Shaping a nanobody against a Methylomarinum host attachment protein

Our target is a host attachment protein from Methylomarinum, or possibly one domain of it. The site is a patch of strands, loops and helix that includes both ends of the chain and mixes hydrophobic side chains with lysines and exposed backbone.

The target sequence: MYKTWVITAESSQARFFTVPSKKEPLVQIQELLNPASKIHESELTSDLPGRTSTSGPNGNKHAKEPQVSPKEQATITFAKKIAEKVEKARGQGELEQLILVSPPKFLGLLRDNLSDQAKKMVIQSLDKNLVGQNEANIRKHLF

The starting nanobody, our binder: DVQLQASGGGSVQAGGSLRLSCVASQNIDDFLSMGWYRQVPGSQRERVALIFFDNTRYAGSVEGRFTISRDNAKNSIYLQMNNLKPEDSAVYYCRAFLSGPYWGQGTQVTVSS

We number each chain sequentially, without an antibody numbering scheme. All structures and outcomes here are computed, so read every effect on binding as a prediction.

At the outset, the binder's CDR1 meets the target's Lys22 through a salt bridge from Asp29, while its Leu32 nestles beside the target's Thr4 and Val19. CDR2 covers the target's hydrophobic Ile99, Ile123 and Phe143. CDR3 lies against the target's Glu96 and Gln97, and the framework's Arg47 hydrogen bonds to target backbone. Each mutant is made from the best design so far and compared with it.

1. We begin with phenylalanine 53 to methionine, arginine 57 to glutamine and serine 99 to glutamate, and the mutant ranks better. In CDR2, Met53 keeps the old contacts with the target's Lys22 and Phe143, and Gln57 still lies against the target's Ile123 and hydrogen bonds to its backbone. In CDR3, Ser99 only grazed the target's Met1 and Lys3, whereas Glu99 rests on its Tyr2 and forms a backbone-to-backbone hydrogen bond with its Lys3. The binder's Pro101 also reaches the target's Glu96. We cannot divide the credit yet, and all three mutations go forward.

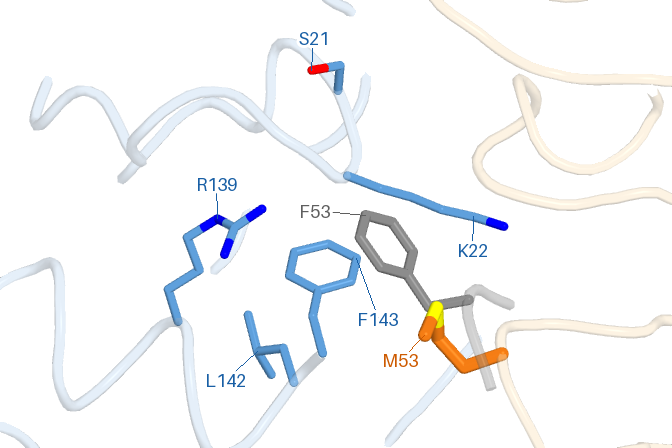
Phenylalanine 53 to methionine, with the old side chain in gray, the new one in orange, and target residues including Lys22 and Phe143 in blue. These views use one predicted model apiece and draw its polar contacts as dashes; the discussion ignores those that don't recur across predictions.

2. Next comes leucine 32 to isoleucine, in CDR1, which also ranks better. Leucine touched the target's Thr4, Val19, Ser21 and Lys22, while isoleucine here touches only Ser21, so the contacts do not explain the gain. Perhaps branching closer to the backbone suits the shape of the loop. We keep Ile32.

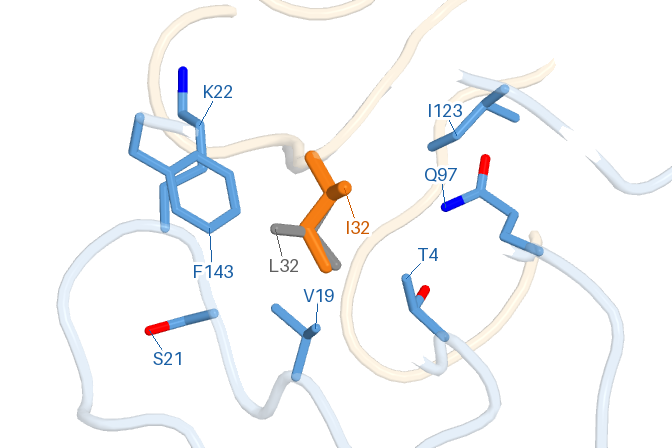
Leucine 32 to isoleucine among the target's Thr4, Val19, Ser21 and Lys22.

3. Changing phenylalanine 31 to lysine gives a mutant that ranks far worse. This CDR1 residue made a backbone hydrogen bond to the target's Lys22, and now the binder cannot be placed reliably. Lysine has the same backbone atoms, so the ring may have been supporting the loop, or the new charge may be unwelcome beside the target's lysine.

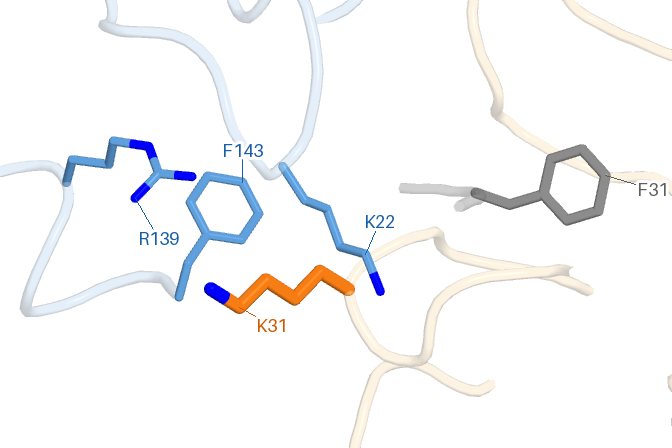
Phenylalanine 31 to lysine, overlaid on the earlier design's pose, with the target's Lys22, Arg139 and Phe143.

4. Now we combine aspartate 30 to asparagine, isoleucine 32 to alanine and phenylalanine 97 to histidine. The result ranks far worse, and its position on the target is uncertain. In CDR1, Asp30 had brushed the target's Lys22 and Lys23, and Ile32 had touched its Ser21. In CDR3, Phe97 had covered the target's Lys3, Glu96 and Gln97. Losing a negative charge or hydrophobic surface could each matter, and we cannot separate them.

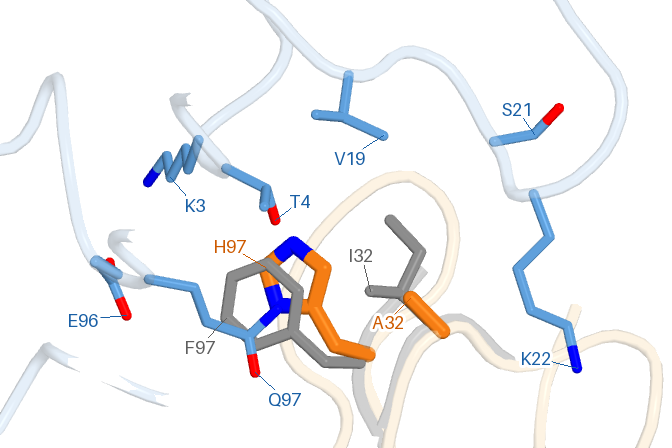
Phenylalanine 97 to histidine and isoleucine 32 to alanine, overlaid on the earlier design's pose, near the target's Lys3, Ser21, Glu96 and Gln97.

5. Take methionine 53 to phenylalanine, restoring the original residue on its own. This ranks far worse. The ring touches the target's Lys22 and Phe143, just as methionine did, but the neighbors suffer. The binder's Phe52 loses the target's Ile99 and Phe143, and its Phe31 loses the hydrogen bond to the target's Lys22. We can infer that flexible methionine leaves those neighbors room to settle where a rigid ring does not.

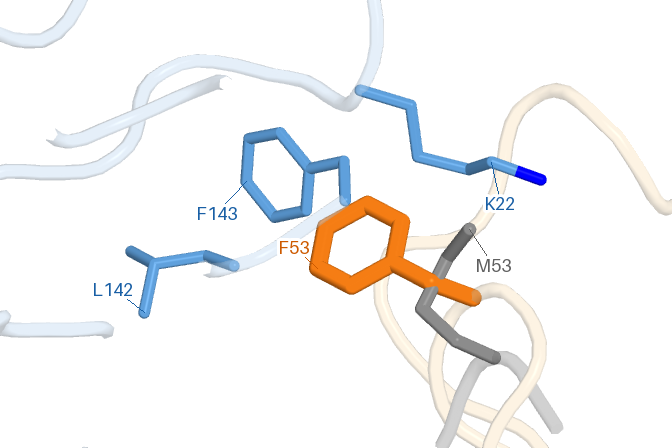
Methionine 53 to phenylalanine beside the target's Lys22, Leu142 and Phe143.

6. With phenylalanine 31 to glycine, leucine 50 to phenylalanine and glutamine 57 to arginine, the mutant ranks far worse. No dependable complex emerges. Previously, Phe31 hydrogen bonded through its backbone to the target's Lys22, while Leu50 and Gln57 met the side chain and backbone of the target's Ile123, respectively. Glycine could loosen CDR1 and the larger residues could crowd CDR2, but no single cause is established.

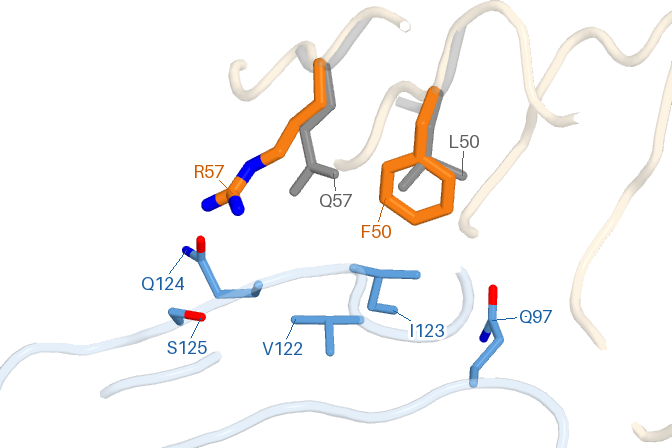
Glutamine 57 to arginine and leucine 50 to phenylalanine, overlaid on the earlier design's pose, near the target's Val122, Ile123 and Gln124.

7. Here the mutation is isoleucine 32 to phenylalanine, and it ranks far worse. Where isoleucine touched the target's Ser21, the ring reaches its Thr4, Val19, Pro20, Ser21, Lys22 and Phe143. Notice that touching more of the target need not mean fitting it better. A plausible reading is that this spot accommodates leucine or isoleucine but is strained by an aromatic ring.

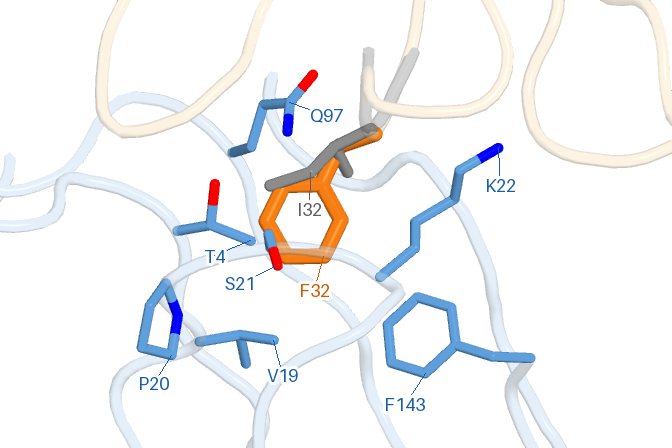
Isoleucine 32 to phenylalanine among the target's Thr4, Val19, Pro20, Ser21, Lys22 and Phe143.

8. At the base of CDR3, arginine 95 to serine ranks better. Arginine hydrogen bonded to the target's Gln97, and serine makes no lasting contact, so no new interaction accounts for the improvement. Holding a long, charged side chain at the interface may have cost more than its hydrogen bond returned. Ser95 joins the best design so far.

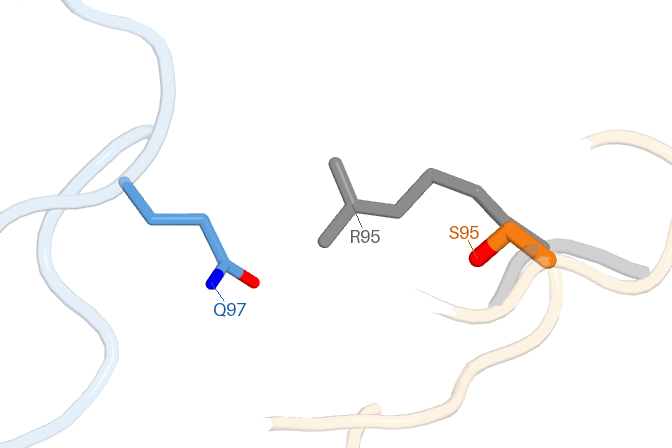
Arginine 95 to serine near the target's Gln97.

9. For serine 33 to threonine, in CDR1, the ranking is about the same. Threonine preserves the hydrogen bond to the target's Gln97 and adds close contact with that residue and the target's Ile123. The binder's Leu98 also reaches the target's Ser21. Either small hydroxyl side chain seems to serve, and with no clear gain we stay with serine.

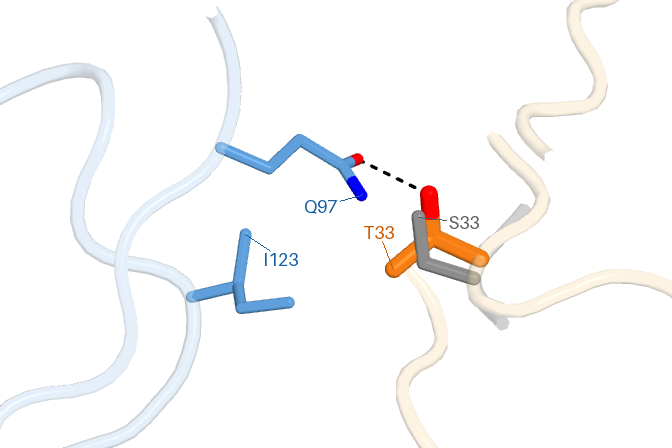
Serine 33 to threonine beside the target's Gln97 and Ile123.

10. Together, serine 33 to threonine, methionine 53 to phenylalanine and glutamate 99 to lysine rank far worse. Thr33 still bonds to the target's Gln97, and Phe53 touches its Lys22 as well as Phe143. Lys99 stays on the target's Tyr2 but loses the backbone bond to its Lys3. The binder's Asp29 and Gln57 lose their hydrogen bonds too, and its Pro101 leaves the target's Glu96. Phe53 has already fared badly alone, so we cannot pin this on the charge reversal.

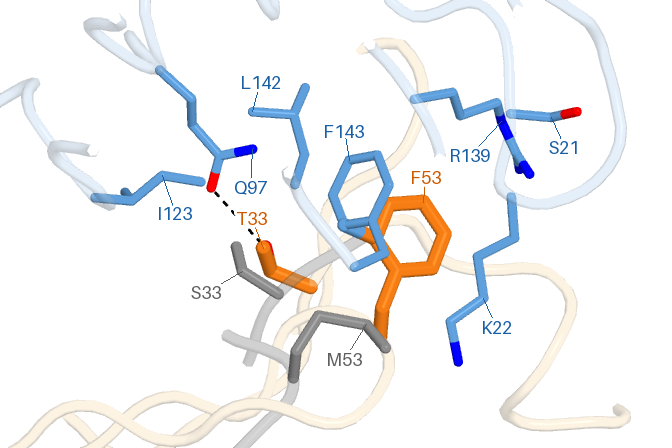
Methionine 53 to phenylalanine and serine 33 to threonine, with the target's Lys22, Gln97, Ile123 and Phe143.

11. When we change leucine 50 to serine, in CDR2, the design ranks far worse. Leucine sat against the target's Ile123, and serine has no persistent partner. The binder's Met53 gains the target's Lys22, while its Phe97 loses the target's Lys3. A small polar residue probably leaves Ile123 without the hydrophobic cover it needs.

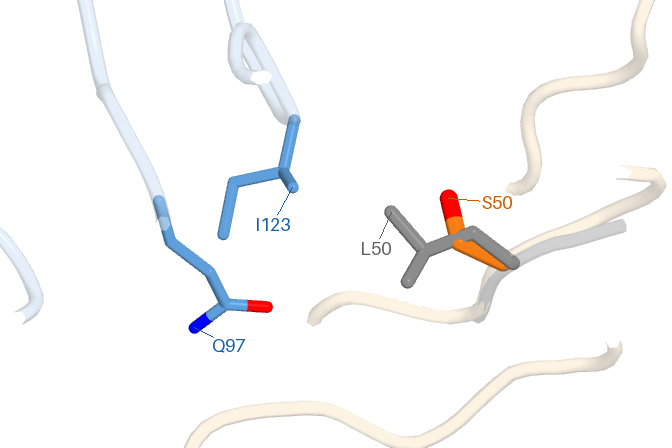
Leucine 50 to serine near the target's Ile123 and Gln97.

12. Aspartate 54 to glutamate, also in CDR2, leaves the ranking essentially unchanged. Neither side chain engages the target consistently, although the binder's neighboring Met53 picks up the target's Lys22. That is what we might expect from lengthening a residue outside the contact surface while preserving its charge. Asp54 stays.

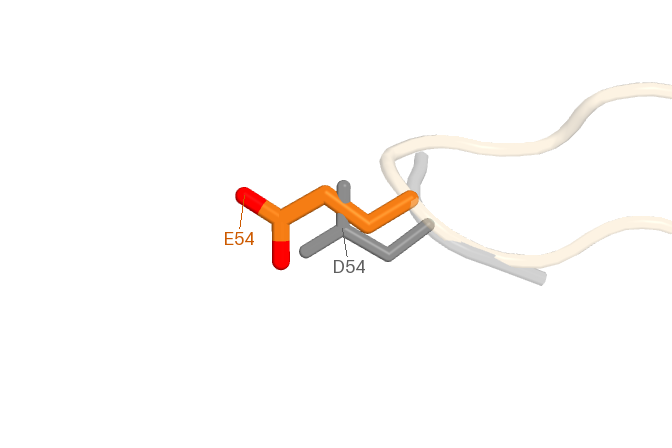
Aspartate 54 to glutamate, with no target residue close enough to draw.

13. This mutant joins serine 33 to threonine, methionine 53 to phenylalanine and glutamine 57 to asparagine, and it ranks far worse. Thr33 keeps its bond to the target's Gln97, and Phe53 again touches its Lys22 and Phe143. Asn57, shorter than glutamine, only grazes the target's Ile123 and loses the hydrogen bond to its backbone. The binder's Phe52 leaves the target's Phe143, and its Asp29 and Glu99 lose their backbone bonds. Reach may matter at position 57, but Phe53 again clouds the interpretation.

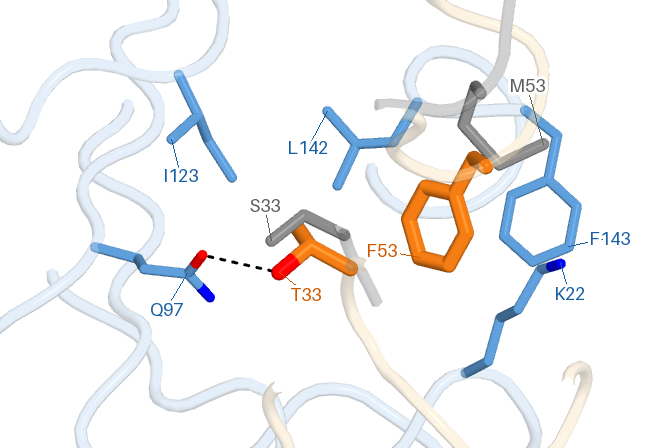
Methionine 53 to phenylalanine and serine 33 to threonine, with the target's Lys22, Gln97, Ile123, Leu142 and Phe143.

14. In CDR3, leucine 98 to valine ranks far worse. Leucine only skimmed the target's Thr4, yet with valine the model finds no convincing placement for the binder. So light a contact does not explain this. Leucine may instead help the loop hold its shape.

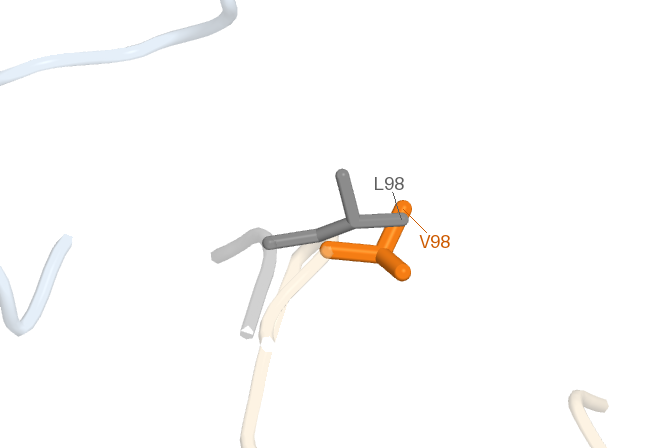
Leucine 98 to valine, with no target residue near enough to be shown.

15. Consider aspartate 29 to serine, glutamine 57 to arginine and glutamate 99 to tyrosine. The combination ranks far worse and yields no trustworthy binding arrangement. The original residues made hydrogen bonds involving backbone with the target's Lys22, Ile123 and Lys3, respectively. Every mutation also makes the binder more positive, which may suit this lysine-bearing surface poorly, though their individual effects remain unknown.

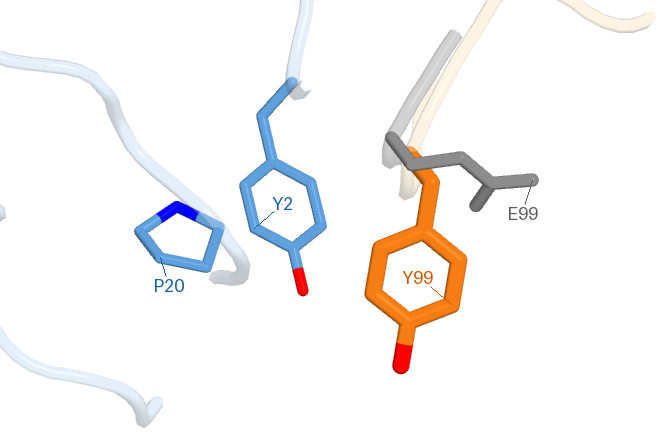
Glutamate 99 to tyrosine near the target's Tyr2 and Pro20.

16. On its own, phenylalanine 97 to serine ranks far worse. The CDR3 ring had spread across the target's Lys3, Glu96 and Gln97, and without it the docking becomes uncertain. Even polar side chains have nonpolar carbon stretches for a ring to rest on, and serine is presumably too small to cover them.

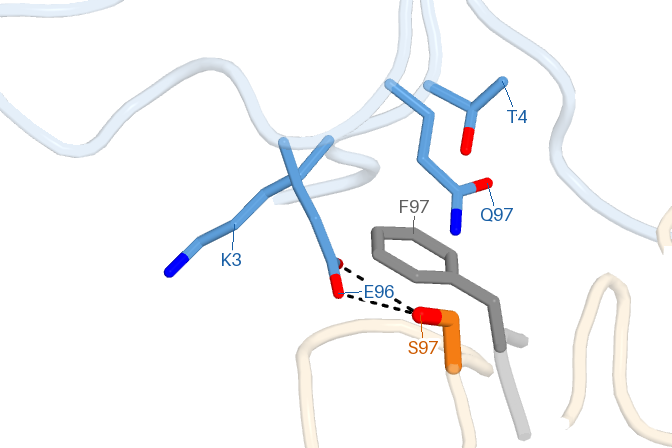
Phenylalanine 97 to serine beside the target's Lys3, Thr4, Glu96 and Gln97.

17. Reversing a charge with glutamate 99 to arginine makes the design rank far worse. Arginine still touches the target's Tyr2, but the backbone bond to its Lys3 disappears, as it did with lysine here. The binder's Asp29 also loses its bond to the target's Lys22. A positive side chain near Lys3 and the target's amino terminus may push CDR3 out of position.

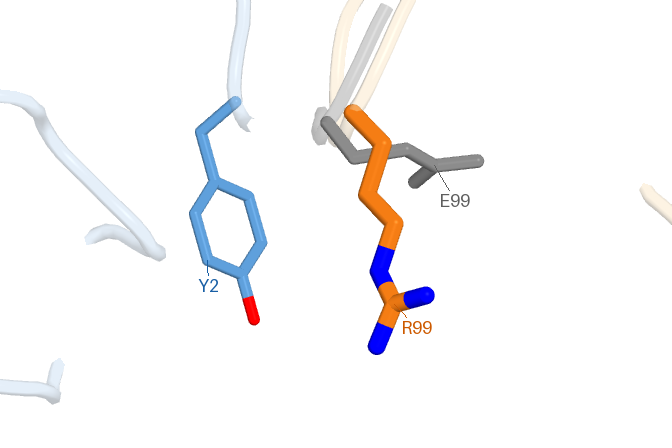
Glutamate 99 to arginine next to the target's Tyr2.

The best design overall is mutant 8, carrying Ile32, Met53, Gln57, Ser95 and Glu99. It ranks far better than the start, and its interface is predicted with confidence.

Its sequence: DVQLQASGGGSVQAGGSLRLSCVASQNIDDFISMGWYRQVPGSQRERVALIFMDNTQYAGSVEGRFTISRDNAKNSIYLQMNNLKPEDSAVYYCSAFLEGPYWGQGTQVTVSS

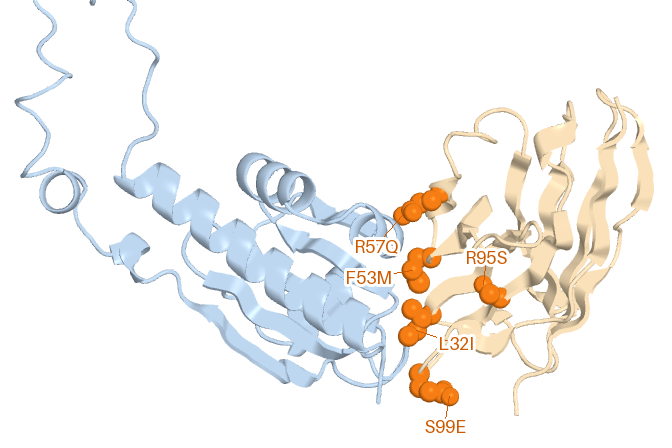
The whole final complex, with the target in pale blue, the binder in pale orange, and side chains that differ from the start as orange spheres.

So what does this target want? The predictions favor well-fitted hydrophobic cover from CDR2: leucine at binder position 50 against the target's Ile123, and flexible methionine at 53 against its Phe143. The binder's Phe52, never varied, spans the target's Ile99, Ile123, Gln124 and Phe143. In CDR1, they favor isoleucine at 32, which in the final model meets the target's Thr4, Val19 and Ser21, and serine or threonine at 33 for the target's Gln97. In CDR3, they favor phenylalanine at 97 across the target's Lys3, Glu96 and Gln97, a small serine at 95, and glutamate at 99 alongside the target's Tyr2 and Lys3.

Hydrogen bonds involving backbone complete the modeled interface, linking the binder's Asp29, Arg47, Gln57 and Glu99 to the target's Lys22, Lys120, Ile123 and Lys3, respectively. Glutamine at 57 was never tested alone, so its own contribution is less certain. The predictions also favor keeping the binder's Phe31 and Leu98, although their side chains make little direct contact. What they disfavor in the binder is an aromatic ring at 32 or 53, a small polar residue at 50 or 97, and a positive charge at 31 or 99.